The target, a DNA-binding helix-turn-helix protein from Varibaculum: MDAIDTKTSTGFAKADAAVGLSIALYLQAGTITKQKLADAIGLSRATVSRKVSGHVGWSLEELMAVGEYLGLSTSDLLPHRTDDGSWLPAPFNPAFLSREIGKTPSPLDRNEDGVWRARQDSNLQPSDP

The starting binder: SRSFNVKKLFKLLRRLEKLMGPKQARVFESVKNRFKELFEKNKGKPDSELVEVMKSELKKGAKTSRPTVKRFYEIMELILEIVAEEEEAQ

In silico complex, binder last:
């Protein structure tokens, strides 16, 4: 049972959890530690851990900073609510896998199979940095 | 080799389940049970073979599902791929 001093009641906690899950997946895919993210956006690692776990929500300013660090738009991180009350995490941006952190990738073909390559395509070069 | 973290896979899948409404929560249970069967059937096989079988199961589920449920299957496949690829988070 969580203390009532957490961010909000359960009604909005699912949206925060969806954002946290989206960010967790990008960190995993980019092999980025919570410490590295925390340093980049000016928060403590403990705070980032709680937000990535979905226990604490992100402010808009924090989401914009996360997006800038990861090379993503804020819309890449925001969930969608369905008619039946589900919260769908945003579709993963496949261009993330082909970029270095902090750089905007060039447009790449999207014919890659699935959302992700099982590391088979190795480091497909974007345009020169 | 051991590039597949089953514990992390199910941890992330449970986080996704918590985002589901009641109608979609059965998807998580079905996937969980099927994955347990696959782990038993594929003991001793390379993780890459297990991952491909699990991806095939998720694709089958997505194919026969309504659009909202299909999206959850696609996210599950994403989770599987990320976990199967990640080796350094140890």
């Amino acid at each position: 049972m969580d203390a009532i001093d957490t961010k909000t009641s359960t009604g909005f906690a699912k949206a925060d959890a969806a954002v946290g899950l989206s960010i967790a997946l990008y960190l995993q895919a980019g092999t980025i530690t919570k410490q590295k993210l925390a340093d980049a956006i000016g928060l403590s690692r403990a705070t980032v851990s709680r937000k990535v776990s979905g226990h604490v929500g992100w402010s808009l300013e924090e989401l914009m900073a996360v997006g800038e660090y990861l090379g993503l738009s804020t819309s890449d991180l925001l969930p969608h609510r369905t008619d039946d009350g589900s919260w769908l995490p945003a579709p993963f941006n496949p261009a993330f896998l082909s970029r270095e952190i902090g750089k905007t990738p060039s447009p790449l073909d999207r014919n890659e199979d699935g959302v992700w390559r099982a590391r088979q395509d190795s480091n497909l070069q974007p345009s020169d940095p | 080799s051991r590039s597949f973290n089953v514990k992390k896979l199910f941890k992330l899948l449970r986080r996704l389940e918590k985002l589901m409404g009641p109608k979609q929560a059965r998807v998580f249970e079905s996937v969980k049970n099927r994955f347990k069967e696959l782990f038993e059937k594929n003991k001793g096989k390379p993780d890459s073979e297990l991952v491909e079988v699990m991806k095939s199961e998720l694709k089958k589920g997505a194919k026969t599902s309504r659009p909202t449920v299909k999206r959850f299957y696609e996210i599950m496949e994403l989770i599987l791929e990320i976990v199967a690829e990640e080796e350094e988070a140890q």

The target's site combines a helical face, including Ala17, Ala18, Leu21, Leu25 and Gln28, a neighbouring patch at Val52 and Ser53, and a stretch of strands and loops from Thr82 to Phe92. The binder meets it mainly with helices 1 and 4. All structures and binding effects here are predicted by computer, not measured in a laboratory. Each mutant is made from, and compared with, the best design so far.

Problem. Binder Lys18, in helix 1, grazes target Lys14. With methionine in place of Lys18, is predicted binding tighter, looser or the same?

Solution. Looser. Methionine makes the same glancing contact, while binder Leu19 stops packing on target Lys14 and contacts rearrange around target Asp84. Losing the charge may matter, but the cause is unclear.

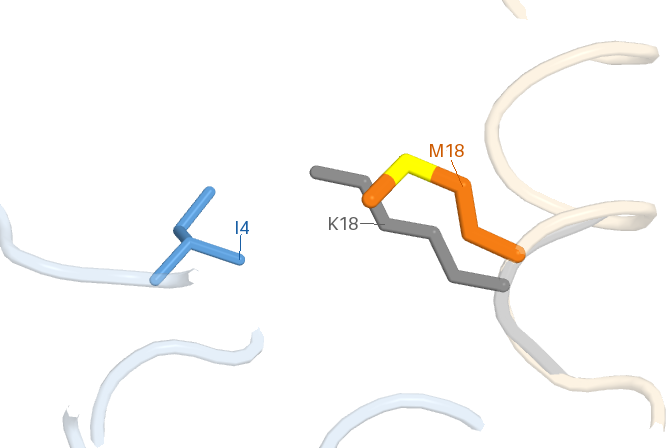
Methionine (orange) in place of Lys18 (gray), with target Ile4 (blue). These views use one predicted model apiece and draw its polar contacts as dashes; a bond that most other predictions lack is treated as absent in the text.

Problem. Binder Arg15, in helix 1, lies against target Leu21 and Ser53 and hydrogen-bonds to the Val52 backbone. Can leucine in place of Arg15 be regarded as beneficial?

Solution. No, it is predicted to be very detrimental, and the mutant cannot be placed reliably on the target. Leucine's inability to make that hydrogen bond may contribute.

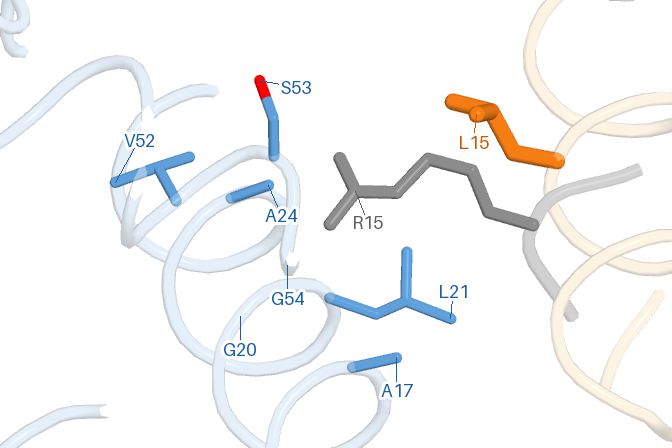
Leucine in place of Arg15, overlaid on the earlier pose, with target Leu21, Val52 and Ser53.

Problem. Binder Val83, in helix 4, has no consistent contact with the target. Does leucine in place of Val83 improve recognition?

Solution. Yes, predicted recognition improves. The longer side chain just reaches target Gln28, and leucine generally suits a helix better than valine; either could help. Leu83 is carried forward.

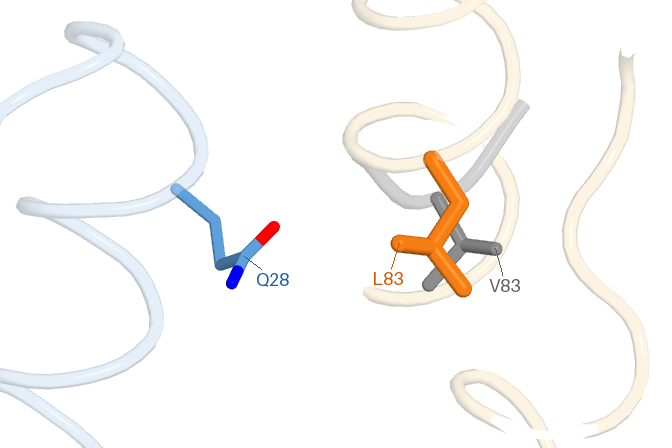
Leucine in place of Val83, with target Gln28.

Problem. Binder Gly21, in the loop after helix 1, hydrogen-bonds through its backbone to target Ser86. Is the binder improved by serine in place of Gly21?

Solution. It appears so: predicted binding strengthens. Serine only brushes Ser86, and nearby backbone bonds to target Lys14 and Trp87 disappear, while binder Arg71 regains a hydrogen bond to the target's Pro89 backbone. Perhaps a less flexible loop seats the binder better. Ser21 joins Leu83 in the best design so far.

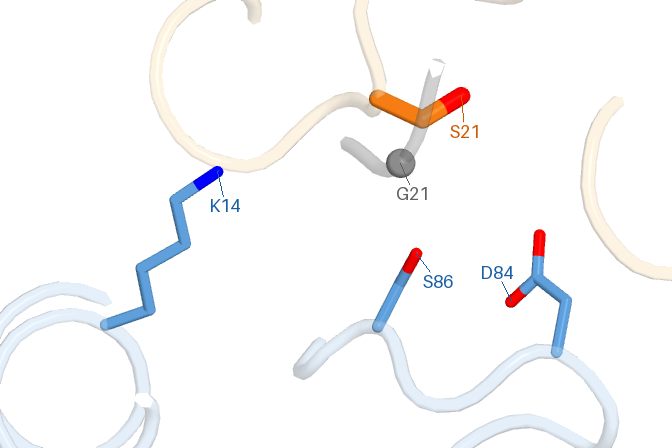
Serine in place of Gly21, with target Lys14, Asp84 and Ser86.

Problem. Binder Lys18 still skims target Lys14. Is arginine in place of Lys18 likely to gain or lose affinity?

Solution. Likely neither; predicted affinity holds. Arginine adds faint contacts with target Ser53 and His55, apparently too light to matter. Lysine stays.

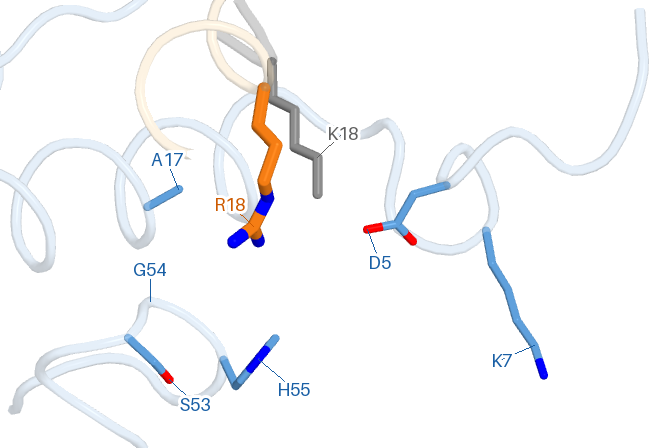
Arginine in place of Lys18, with target Ser53, Gly54 and His55.

Problem. Binder Arg71, in helix 4, rests on target Leu88 and Pro91 and hydrogen-bonds to the Pro89 backbone. What is the verdict on tyrosine in place of Arg71: tighter, looser or the same?

Solution. Much looser, the prediction says. Tyrosine keeps the Leu88 contact and the hydrogen bond but loses Pro91, and binder Thr68 and Ile75 lose packing on target Thr82 and Pro89, respectively. Despite some new contacts elsewhere, a rigid ring seems to fit this stretch less well than a flexible chain.

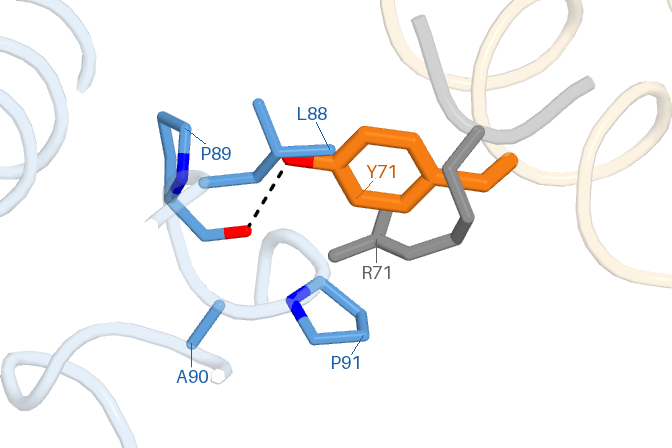
Tyrosine in place of Arg71, with target Leu88 through Pro91.

Problem. Binder Ile79, in helix 4, sits against target Leu25. Would leucine in place of Ile79 benefit engagement of the target?

Solution. No, the predicted harm is large. Leucine scarcely reaches Leu25, the binder shifts, and binder Thr68 and Arg71 come away from target Thr82 and Leu88. Both side chains are hydrophobic and equal in size, so the position of the branch probably matters.

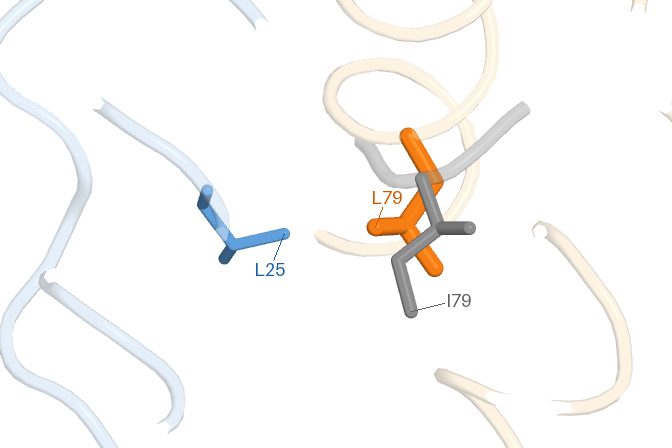
Leucine in place of Ile79, with target Leu25.

Problem. Binder Arg15 now hydrogen-bonds to the backbones of both target Gly20 and Val52, while packing on Leu21 and Ser53. Does proline in place of Arg15 confer better recognition?

Solution. No, predicted recognition worsens sharply. The binder adopts another pose, with proline making no lasting contact. Proline cannot supply those bonds and may also distort helix 1.

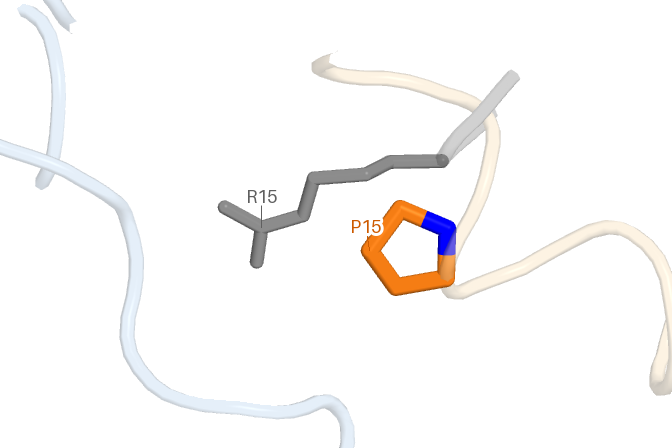
Proline in place of Arg15, superimposed, with no target residue near enough to draw.

Problem. Binder Arg71 spans target Leu88, Pro89 and Pro91. Is the design improved by histidine in place of Arg71?

Solution. It appears not; computed binding is far weaker. Histidine retains only the packing on Leu88 and is probably too short for the rest. Like tyrosine, it gives up Pro91.

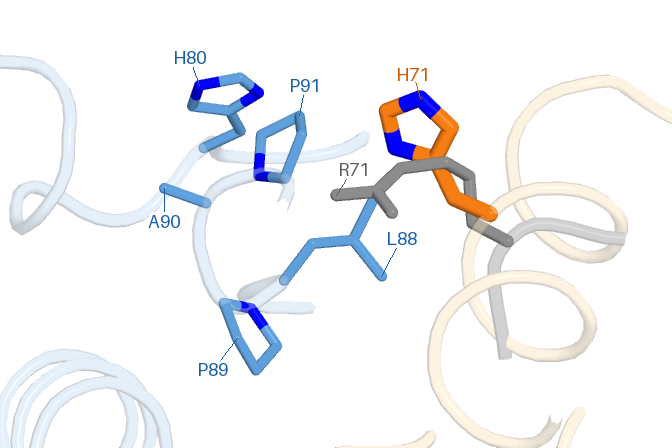
Histidine in place of Arg71, with target His80 and Leu88 through Pro91.

Problem. With Ser21 and Leu83 present, binder Arg15 bridges the target's Gly20 and Val52 backbones. Is leucine in place of Arg15 likely to gain or lose affinity in this setting?

Solution. It is again predicted to lose a great deal. The binder docks differently, putting leucine against target Leu88. Hydrophobic packing alone seems insufficient to hold it at the original patch.

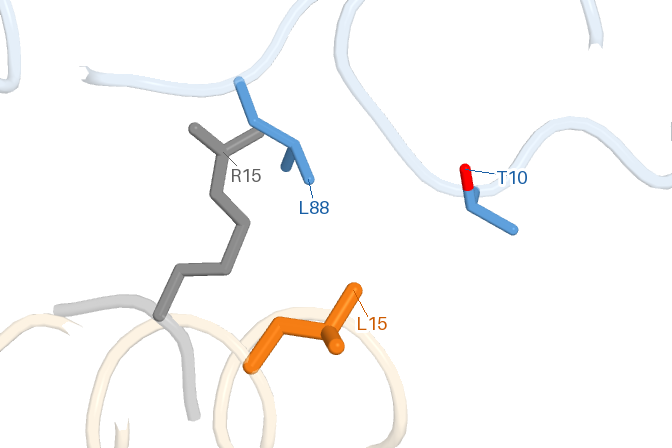
Leucine in place of Arg15, superimposed, with target Thr10 and Leu88.

Problem. Binder Arg15 brings a positive charge to its contacts with target Gly20, Leu21, Val52 and Ser53. Does glutamate in place of Arg15 make binding tighter, looser or the same?

Solution. About the same, by prediction. The pose shifts and both of arginine's hydrogen bonds go, yet glutamate stays lightly against Leu21, Val52 and Ser53. Neither those bonds nor the positive charge can therefore be the whole story. A flexible, strongly polar side chain may be enough, though the contacts do not explain why. Arginine is retained.

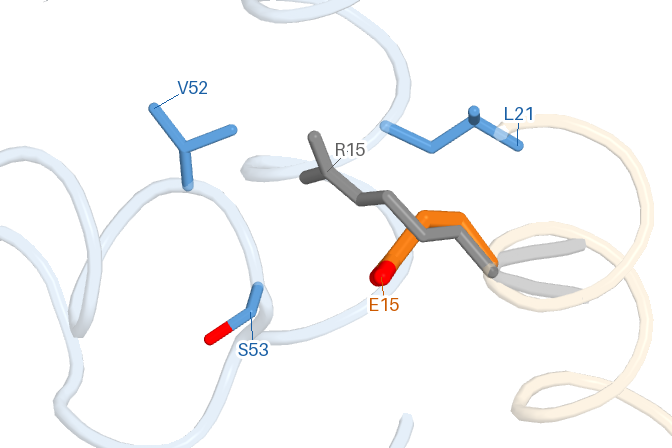
Glutamate in place of Arg15, superimposed, with target Leu21, Val52 and Ser53.

Problem. Binder Lys8, in helix 1, both packs on and hydrogen-bonds to target Gln28. Can arginine in place of Lys8 be considered beneficial?

Solution. No, it is predicted to be inconsequential. Arginine loses the packing but keeps the hydrogen bond, which may be the more useful contact. Lysine remains.

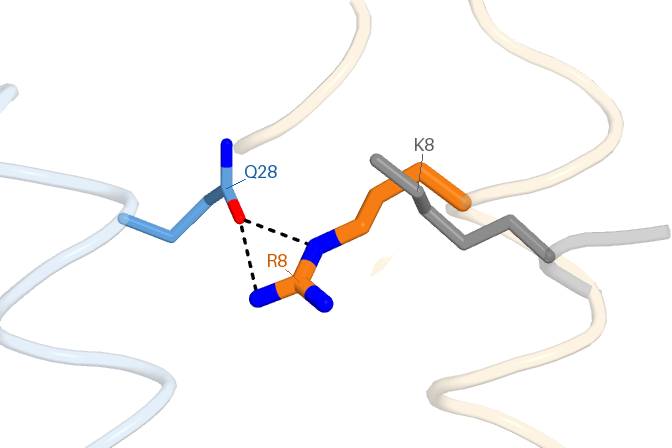
Arginine in place of Lys8, with target Gln28.

Problem. Binder Leu19, in helix 1, nestles against target Ala17, Ala18 and Pro89. Does isoleucine in place of Leu19 improve recognition?

Solution. No, predicted recognition worsens. Isoleucine keeps those partners and adds target Leu21, Trp87 and a backbone hydrogen bond to Lys14, so lost contacts are not the explanation. Its branch close to the backbone may sit less comfortably in the helix.

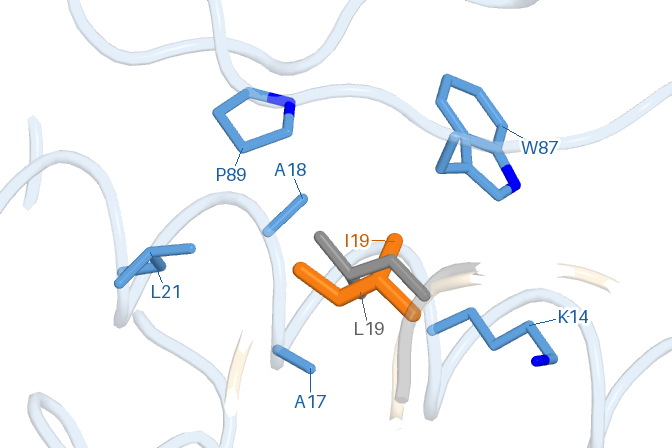
Isoleucine in place of Leu19, with target Lys14, Ala17, Ala18, Leu21, Trp87 and Pro89.

Problem. Binder Leu19 links the target's helical Ala17 and Ala18 with Pro89 in a loop. Is the binder improved by methionine in place of Leu19?

Solution. It appears not; modelled binding falls steeply. The binder takes a different pose, with methionine on target Pro91 and Phe92. Together with the isoleucine mutant, this suggests that the spot favors leucine's particular shape.

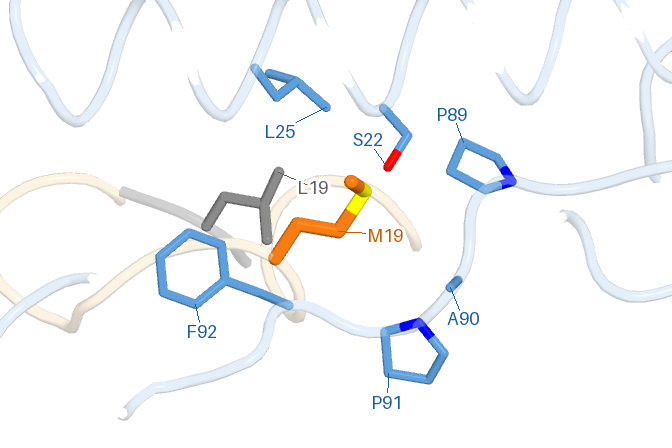
Methionine in place of Leu19, superimposed, with target Leu25 and Pro89 through Phe92.

Problem. Binder Arg15 reaches across target Leu21 to the Val52 backbone. Should tyrosine in place of Arg15 gain or lose affinity?

Solution. It is expected to lose heavily. In a changed pose, tyrosine packs on target Leu88 and hydrogen-bonds to the Pro89 backbone. A hydroxyl on a bulky ring seems a poor substitute for a flexible, charged side chain.

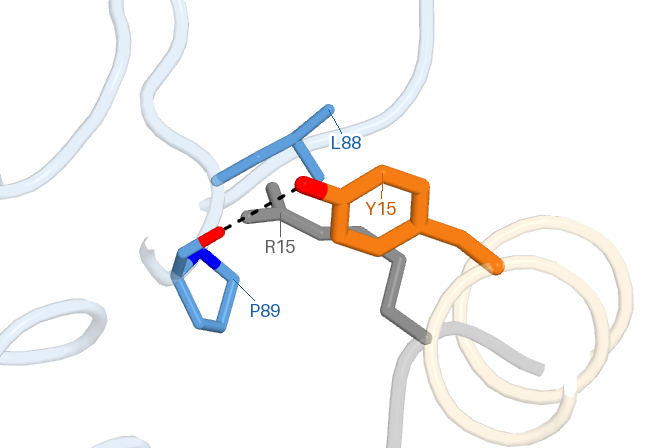
Tyrosine in place of Arg15, superimposed, with target Leu88 and Pro89.

Problem. Binder Lys8 lies along target Gln28 and donates a hydrogen bond to it. With tyrosine in place of Lys8, is binding tighter, looser or unchanged?

Solution. The prediction is far looser. Tyrosine packs on Gln28 without the hydrogen bond, and the binder shifts. Arginine kept the bond and was tolerated, so that bond or the positive charge probably matters.

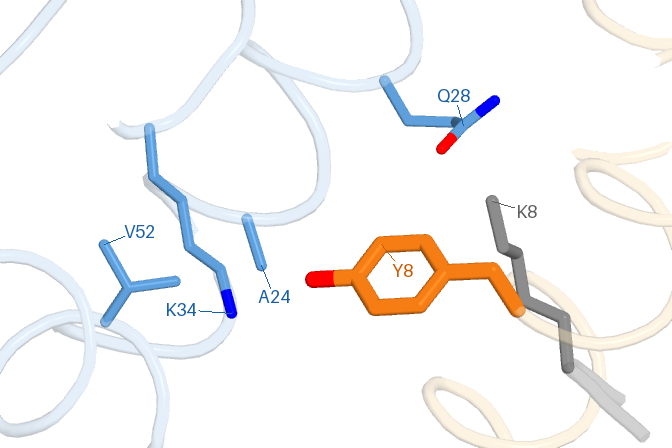
Tyrosine in place of Lys8, with target Ala24, Gln28, Lys34 and Val52.

Problem. Binder Arg15 lays its long chain on target Leu21 and Ser53 and bonds to the Gly20 and Val52 backbones. Is methionine in place of Arg15 beneficial?

Solution. No, it is predicted to be highly detrimental. The binder reorients, and methionine, like leucine, ends up on target Leu88. Length and flexibility apparently do not suffice without a charged tip.

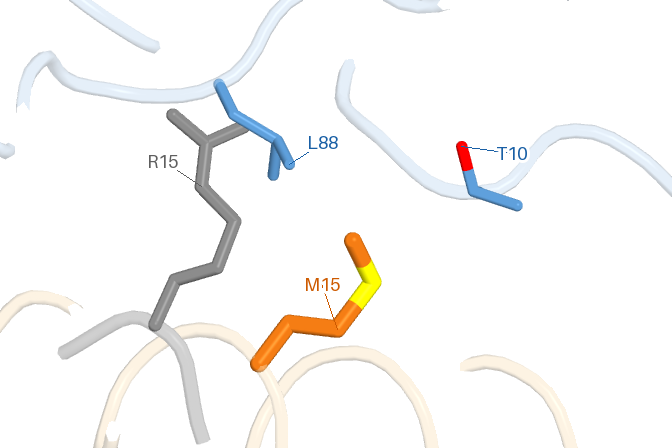
Methionine in place of Arg15, superimposed, with target Thr10 and Leu88.

The best design overall carries two replacements, serine in place of Gly21 and leucine in place of Val83. It is predicted to bind far better than the starting binder, with a confidently modelled interface.

Its sequence: SRSFNVKKLFKLLRRLEKLMSPKQARVFESVKNRFKELFEKNKGKPDSELVEVMKSELKKGAKTSRPTVKRFYEIMELILEILAEEEEAQ

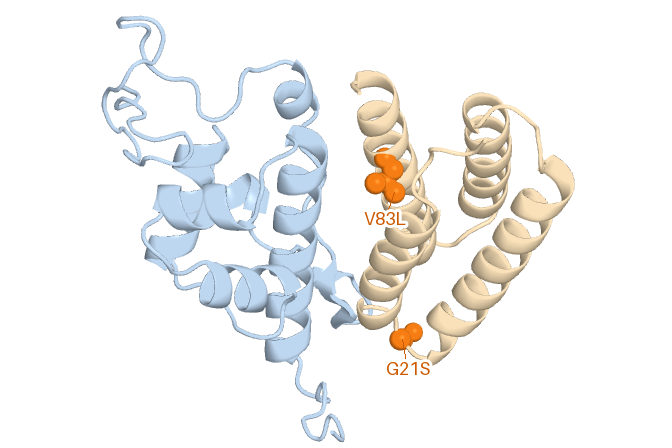
The final complex, with the target pale blue, the binder pale orange and the replaced side chains as orange spheres.

Against this target, the predictions favor closely fitted hydrophobic side chains: leucine at binder position 19 for target Ala17, Ala18 and Pro89, and isoleucine at 79 for target Leu25. Binder Leu12, Leu16, Phe72, Ile75, Leu78 and Ile82 complete the packing, though they are untested. At the edges, serine is preferred to glycine at binder position 21, and leucine to valine at 83, where it packs on target Gln28 in the final model.

The predictions also favor long, charged side chains at three binder positions: arginine at 71 along target Leu88 to Pro91, lysine or arginine at 8 for target Gln28, and arginine at 15 by target Val52, with glutamate tolerated. They argue against rings at these three positions, against leucine or methionine at 15, and against methionine at 18. Even swaps between similar hydrophobic residues are predicted to be costly at 19 and 79.